Mutations in a minibinder against a DjlA domain protein

The target was the co-chaperone DjlA N-terminal domain-containing protein from Hyphomicrobiales.

Target sequence: MFGVLKKALGGASREVSAAYGENKDFLEAACAAVALVAAADGDIEDSERQKATRLLSNHGELSKLYKQTDIEQTLATMFARAKDASGRQQLARELDDIKGRPSGAKMAEDVYLIGLDIAHADGEVEPQEQDVLNRLAARLGVDPARFEF

Starting binder sequence: SQRREMFENLLDLLIRTLAEGLRAVTDEFRAAGSTEEVEREFREAVAEGLQIFINALSFLISQYNN

Predicted structure:
């Protein structure tokens, strides 16, 4: 029985699929974090949405990994969910999806840092945004003290 | 970029895996002798492996183009 080739290529094929599943989960978690921070005071105005879209589409790590249209479409979906408590719960579950991935710890740190960058986009972080950042860190299993100046 | 680097690394993984797997299955074929049944099983195993490789490569290319 000549099974060695099939077994090896099946393993490699699963590695390819897993790598791209991780990237999709990363994009979705990053956009969910941005949407939660942007909605921290309960209001999402068009100007805030447009600013977040520009910042995220120009973010160095995301722009290296994803096309702008993928980022824009994903972010629009997550902003729509942020409008009520049920949607915000769905956004929090997007953060959970990266925990089980082989690169999950690294992705969790990157997602937290993206949320931090969005919160600082207007200068100082508002109390409501700080609350959301603290909850992001807890959900992601990230120690925010590691990223303080 | 990380996107291109990931594509290149996964492409290299597929290519190396095919080469090493083909060598291994060829070594098994040499050791098994040359009956008609062994030859048919070998051809079927190689064909199946190549199909897995083609499918994985096509998926990889489609993901890089997105």
């Amino acid at each position: 029985m000549f099974g060695v080739l099939k077994k090896a290529l099946g393993g490699a094929s699963r590695e390819v699929s897993a790598a791209y599943g991780e990237n999709k989960d990363f994009l979705e978690a990053a956009c969910a974090a941005v949407a939660l921070v942007a909605a921290a005071d309960g209001d999402i105005e068009d100007s805030e949405r447009q600013k977040a879209t520009r910042l995220l589409s120009n973010h160095g790590e995301l722009s290296k990994l994803y096309k702008q249209t993928d980022i824009e479409q994903t972010l629009a979906t997550m902003f729509a969910r942020a409008k009520d408590a049920s949607g915000r719960q769905q956004l929090a579950r997007e953060l959970d999806d990266i925990k089980g991935r082989p690169s999950g710890a690294k992705m969790a740190e990157d997602v937290y840092l993206i949320g931090l960058d969005i919160a600082h986009a207007d200068g100082e972080v508002e109390p409501q945004e700080q609350d959301v950042l603290n909850r992001l860190a807890a959900r992601l299993g990230v120690d925010p003290a590691r990223f303080e100046f | 970029s990380q996107r291109r680097e990931m594509f290149e690394n996964l492409l290299d993984l597929l290519i190396r895996t095919l080469a090493e797997g083909l060598r291994a299955v060829t070594d098994e074929f040499r050791a098994a002798g040359s009956t008609e049944e062994v030859e048919r099983e070998f051809r079927e195993a190689v064909a199946e492996g190549l199909q897995i490789f083609i499918n994985a490569l096509s998926f990889l290319i489609s993901q890089y183009n997105n």

All structures and binding outcomes reported here were computed, and none was measured.

The first variant carried T17F in the binder's first helix, where threonine touched target Ala8, Leu9 and Ala12. The mutation was predicted to be harmless, and the starting design remained the parent, to be replaced only by an improvement. Phenylalanine kept both alanines but lost Leu9, while binder Leu22 reached target Leu5, possibly an even trade.

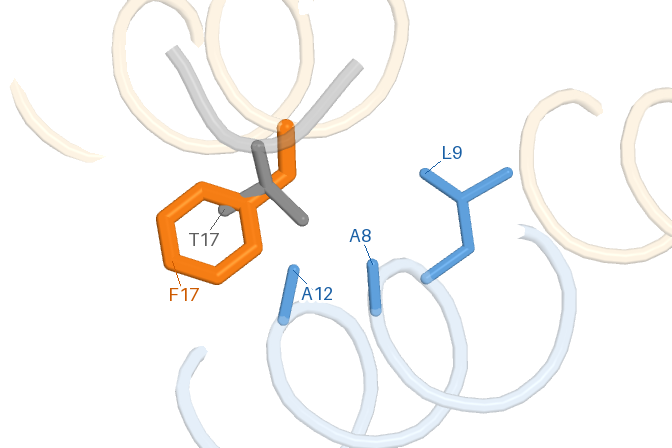
T17F beside target Ala8, Leu9 and Ala12, with the old side chain gray, the new one orange and target residues blue. Only one of the repeated predictions is pictured each time, with dashes for its possible hydrogen bonds; only those that persist from model to model count as bonds in the text.

E41D shortened a second-helix glutamate that lay against target Phe2. Its predicted effect was neutral, and it was dropped. Aspartate still reached the ring, suggesting that the extra length was dispensable, and binder Arg3 gained contact with target Lys67.

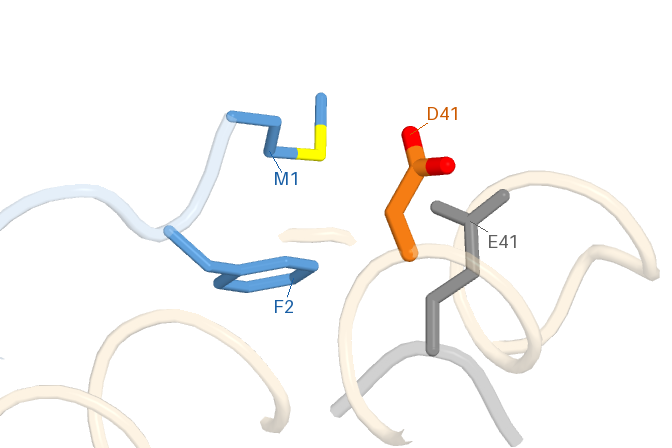
E41D near target Met1 and Phe2.

The next variant combined M6F, L13F and L60S. Binder Met6 had touched target Tyr20, Leu13 target Ala12 and Glu15, and Leu60 target Val16 and Tyr20. The set was predicted to be harmless and was not kept. Both phenylalanines retained the old partners, and Phe6 added target Leu65. Ser60 only grazed its neighbors and binder Leu10 lost target Val16, so gains and losses may have cancelled.

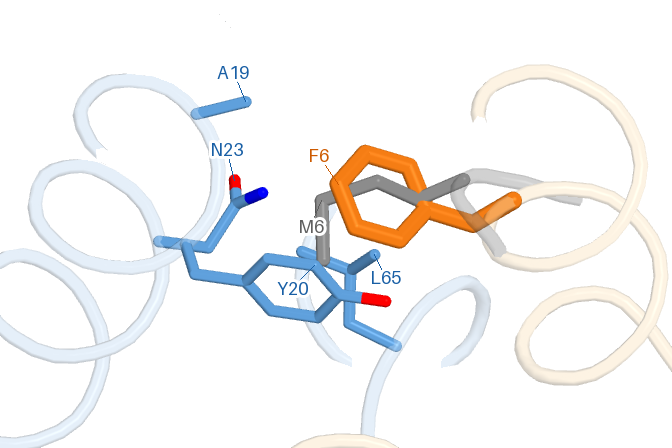
M6F with target Ala19, Tyr20, Asn23 and Leu65, the old binder overlaid on the new pose.

E48W replaced a second-helix glutamate that formed a salt bridge with target Lys6. The prediction was neutral, leaving the parent unchanged. Tryptophan rested against the lysine, and binder Glu28 gained a hydrogen bond to the backbone of target Phe2, perhaps offsetting the lost charge pair.

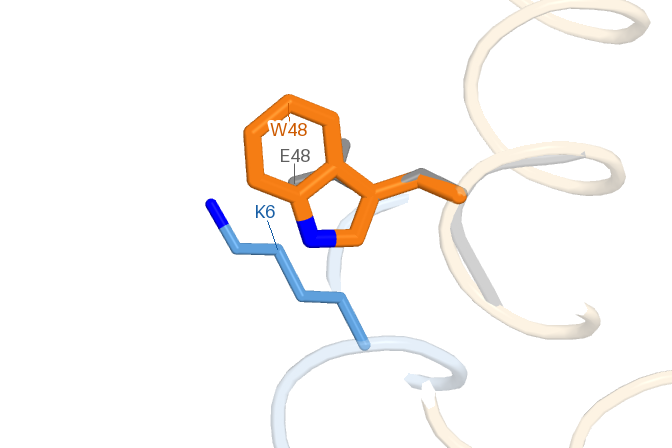
E48W with target Lys6, the old binder overlaid on the new pose.

R3T was then combined with M6F and L13F. Arg3, in the binder's N-terminal loop, had touched target Lys64 and Leu65. This combination was predicted to be helpful and became the parent. Thr3 kept those contacts and hydrogen-bonded to the Lys64 backbone, Phe6 met target Ala19, Tyr20 and Asn23, and Phe13 stayed on target Ala12 and Glu15. Elsewhere, binder Leu22 gained target Leu5, and Leu60 lost target Val16. The new bond may have anchored the loop, although no mutation was tested alone.

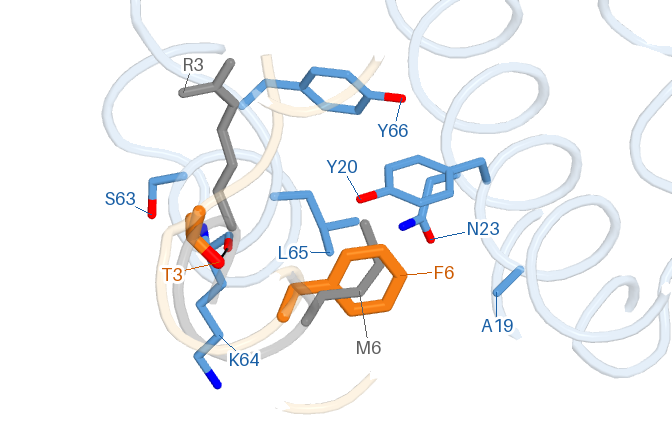
R3T and M6F with target Ala19, Tyr20, Asn23, Lys64 and Leu65, the old binder overlaid on the new pose.

F29A and A45Y changed one residue on each binder helix, both in contact with target Phe2. The pair was predicted to be very harmful and was discarded. No reliable binding arrangement emerged. Removing one ring and adding another across the site probably distorted the pocket for Phe2.

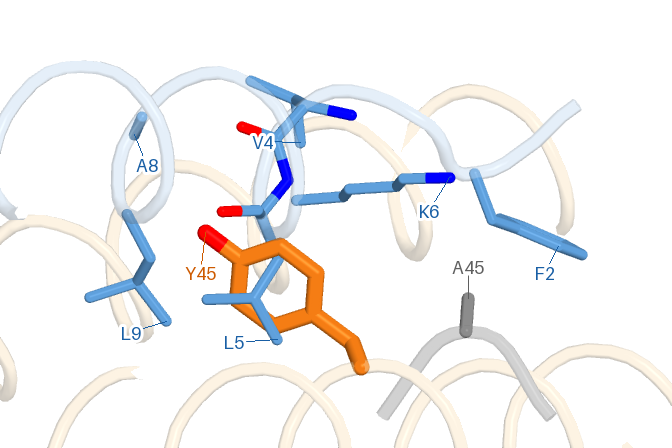
A45Y overlaid on the parent's pose, near target Phe2, Leu5 and Lys6.

V25Y, V46M and I52W were tested together. Binder Val25 had touched target Phe2, Val4 and Leu5, Val46 had grazed target Leu5, and Ile52 had met target Lys6 and Leu9. The predicted effect was severely harmful, so the parent stayed. The binder could not be placed with confidence, possibly because the larger side chains overfilled a closely fitted surface.

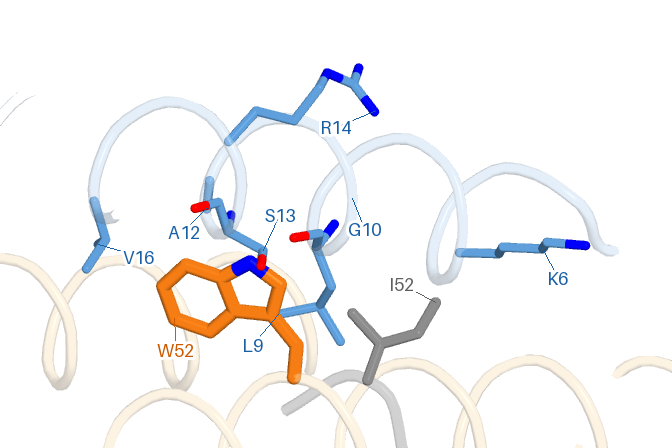
I52W overlaid on the parent's pose, near target Lys6, Leu9 and Ser13.

T3L replaced the loop threonine that touched target Lys64 and Leu65 and bonded to the Lys64 backbone. It was predicted to be harmful and was rejected. Leucine touched Leu65 and made a backbone-to-backbone hydrogen bond with Lys64, but no longer packed against that lysine. Since leucine lacks a hydroxyl, the result suggested that a small hydrogen-bonding side chain suited this position.

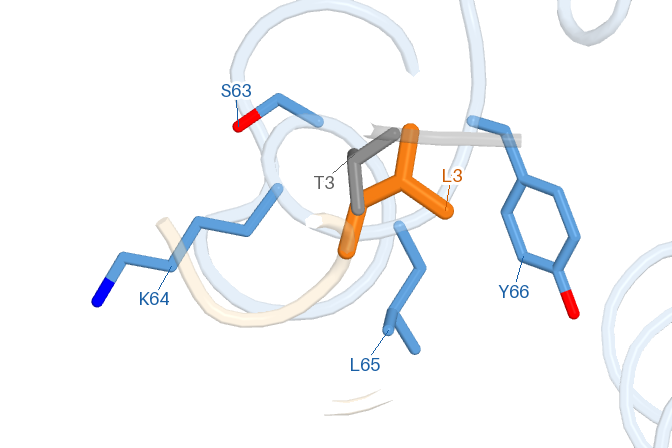
T3L beside target Ser63, Lys64, Leu65 and Tyr66.

Another variant joined S1I, T17F and G49L. The backbone of binder Ser1 had bonded to target Asp70, Thr17 had touched target Ala8, Leu9 and Ala12, and Gly49 had skimmed target Leu5 and Leu9. Predicted to be very harmful, the variant was dropped, and its pose was uncertain. T17F had been tolerated earlier, so suspicion fell on the other mutations; leucine may have lacked room where glycine had been.

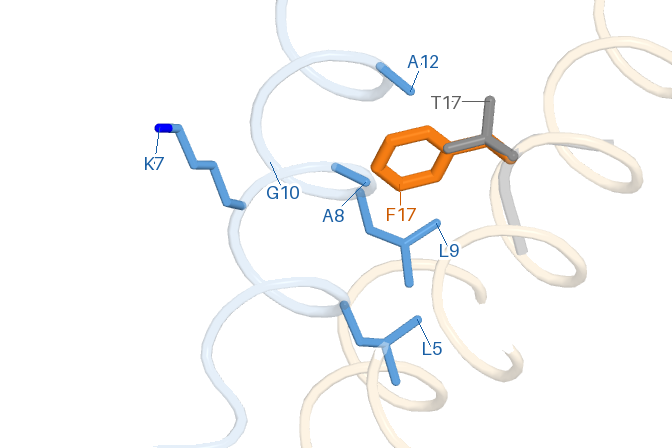
T17F overlaid on the parent's pose, near target Ala8, Leu9 and Ala12.

V46L and S58D altered the second helix, where Val46 grazed target Leu5 and Ser58 had no consistent partner. Together they were predicted to be helpful, and both were carried forward. Leu46 still only grazed Leu5 and Asp58 found no lasting partner, so the contacts did not explain the gain.

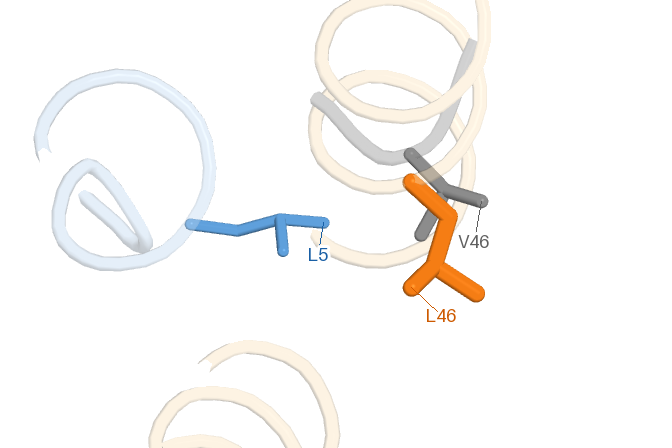
V46L near target Leu5.

F29Y and L60S changed binder residues resting on target Phe2 and Tyr20, respectively. The pair was predicted to be harmless and was not adopted. Tyr29 kept Phe2, as might be expected of a similar ring, whereas the shorter Ser60 scarcely reached target Val16 and Tyr20.

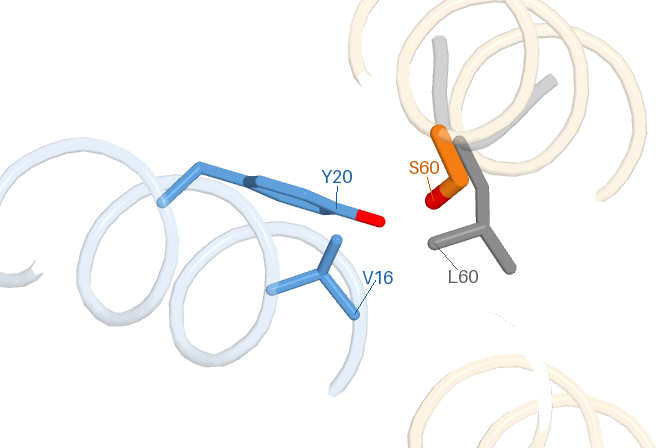
L60S beside target Val16 and Tyr20.

L10Q put a polar residue in place of a first-helix leucine touching target Val16, Ala19 and Tyr20. The predicted outcome was neutral, and leucine was retained. Glutamine touched only Val16, which suggested that the other contacts contributed little.

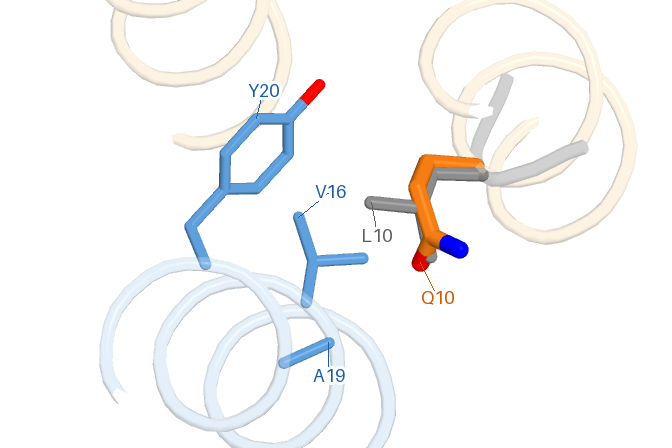
L10Q beside target Val16, Ala19 and Tyr20.

L60S was next made alone, replacing the leucine against target Tyr20. This time the prediction was helpful, and the variant became the parent. Serine touched Tyr20, while binder Leu10 lost target Val16, so the contacts offered no clear reason. Accompanying mutations, including F29Y, may have masked the benefit earlier.

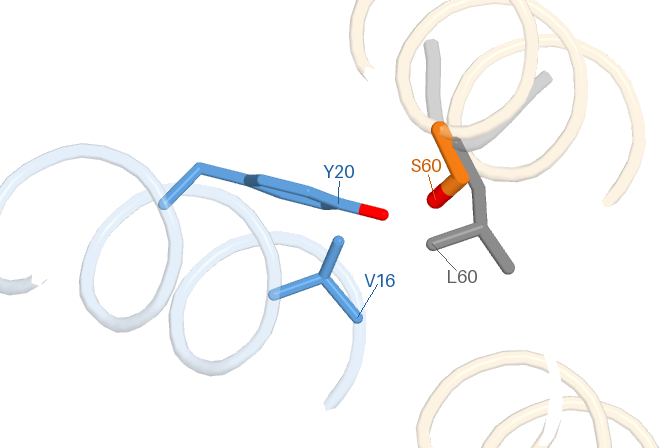
L60S with target Val16 and Tyr20.

A32L, E41F and E48Q came together. Binder Ala32 and Glu41 had bordered target Phe2, and Glu48 had paired with target Lys6. The set was predicted to be strongly harmful and was discarded, with no dependable pose. Crowding around Phe2 seemed a likelier cause than losing the salt bridge, since E48W had been tolerated.

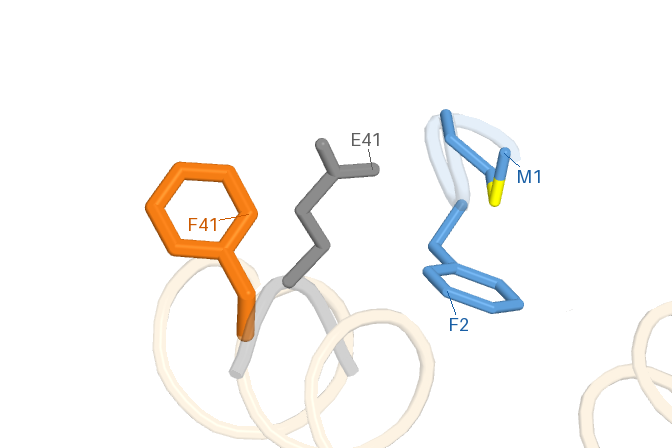
E41F overlaid on the parent's pose, near target Met1 and Phe2.

A31R changed a first-helix alanine that had no stable contact with the target. It was predicted to be harmless and was not kept. Arginine found no partner either, and probably faced solvent.

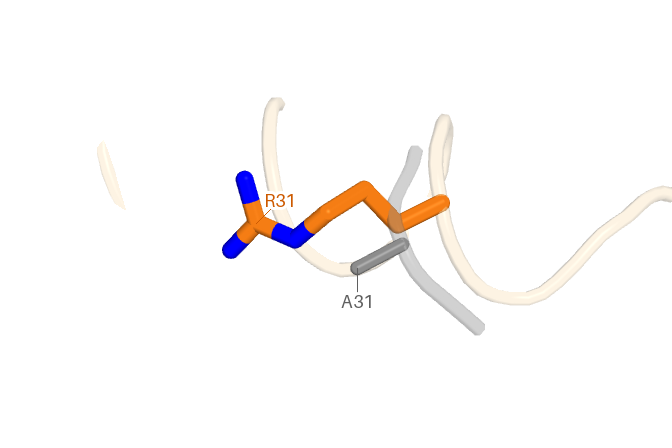
A31R, with no target residue close enough to draw.

L46F and I52V altered the binder leucine that grazed target Leu5 and the isoleucine against target Lys6 and Leu9. The predicted effect was very harmful, and the parent stood. The complex was too uncertain to assign contacts. Added bulk at position 46, reduced packing at 52, or both could have spoiled the fit.

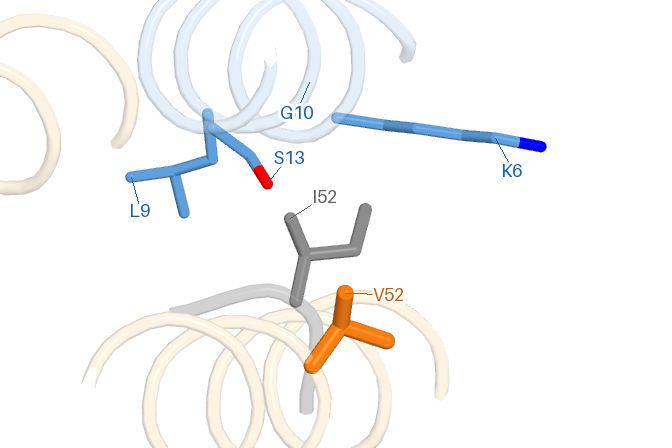
I52V overlaid on the parent's pose, near target Lys6 and Leu9.

E41L and A45G replaced second-helix residues lying against target Phe2. They were predicted to be severely harmful and were rejected, having yielded no trustworthy pose. Glycine may have loosened the helix and removed part of the pocket wall, or leucine may have fitted poorly where both acidic residues had served.

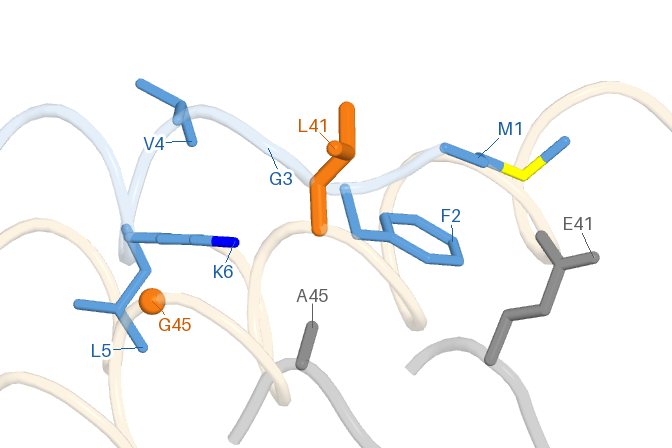
E41L and A45G overlaid on the parent's pose, near target Met1, Phe2 and Leu5.

E41D was also combined with F53V and F59S. Binder Glu41 had touched target Phe2, Phe53 target Leu9, and Phe59 target Ser17 and Tyr20. This variant was predicted to be very harmful and was dropped, its placement unresolved. Because E41D alone had been neutral, the loss of one or both aromatic rings was the likelier cause.

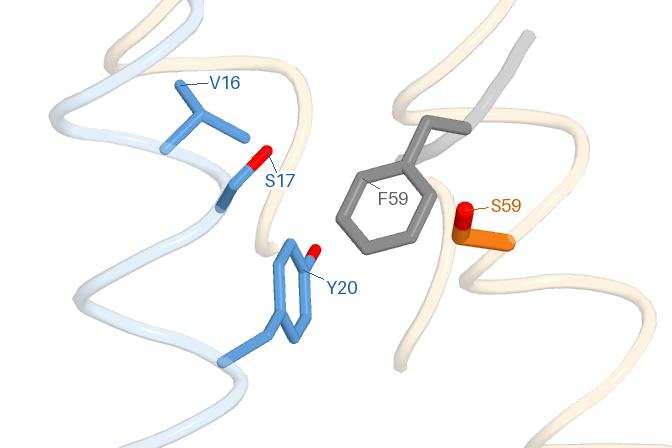
F59S overlaid on the parent's pose, near target Val16, Ser17 and Tyr20.

The best design carried R3T, M6F, L13F, V46L, S58D and L60S. It was predicted to be a large improvement on the start, with a confidently modelled interface.

Final binder sequence: SQTREFFENLLDFLIRTLAEGLRAVTDEFRAAGSTEEVEREFREALAEGLQIFINALDFSISQYNN

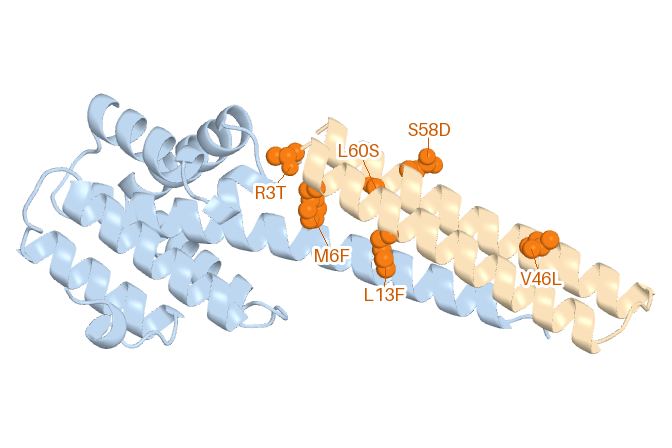
The final complex, with the target pale blue, the binder pale orange and side chains that differ from the start as orange spheres.

Overall, the predictions favored a binder that enclosed target Phe2 with Val25, Phe29, Val38 and Phe42, the small Ala32 and Ala45, and an acidic residue at position 41. Along the target helix, hydrophobic binder residues Leu18, Ile52 and Phe53 covered target Leu9, and the aromatic Phe6 and Phe59 met target Tyr20. In the binder's loop, threonine was preferred to leucine at position 3, where it bonded to the backbone of target Lys64. A small polar Ser60 and the pairing of Leu46 with Asp58 were also favored in the binder, for unclear reasons, while its positions 10, 17, 31 and 48 each tolerated a substitution. The changes to avoid, all tested only in combinations, were added bulk facing target Phe2, Leu5 and Leu9, and trimming of binder Phe29, Ala45, Ile52, Phe53 or Phe59.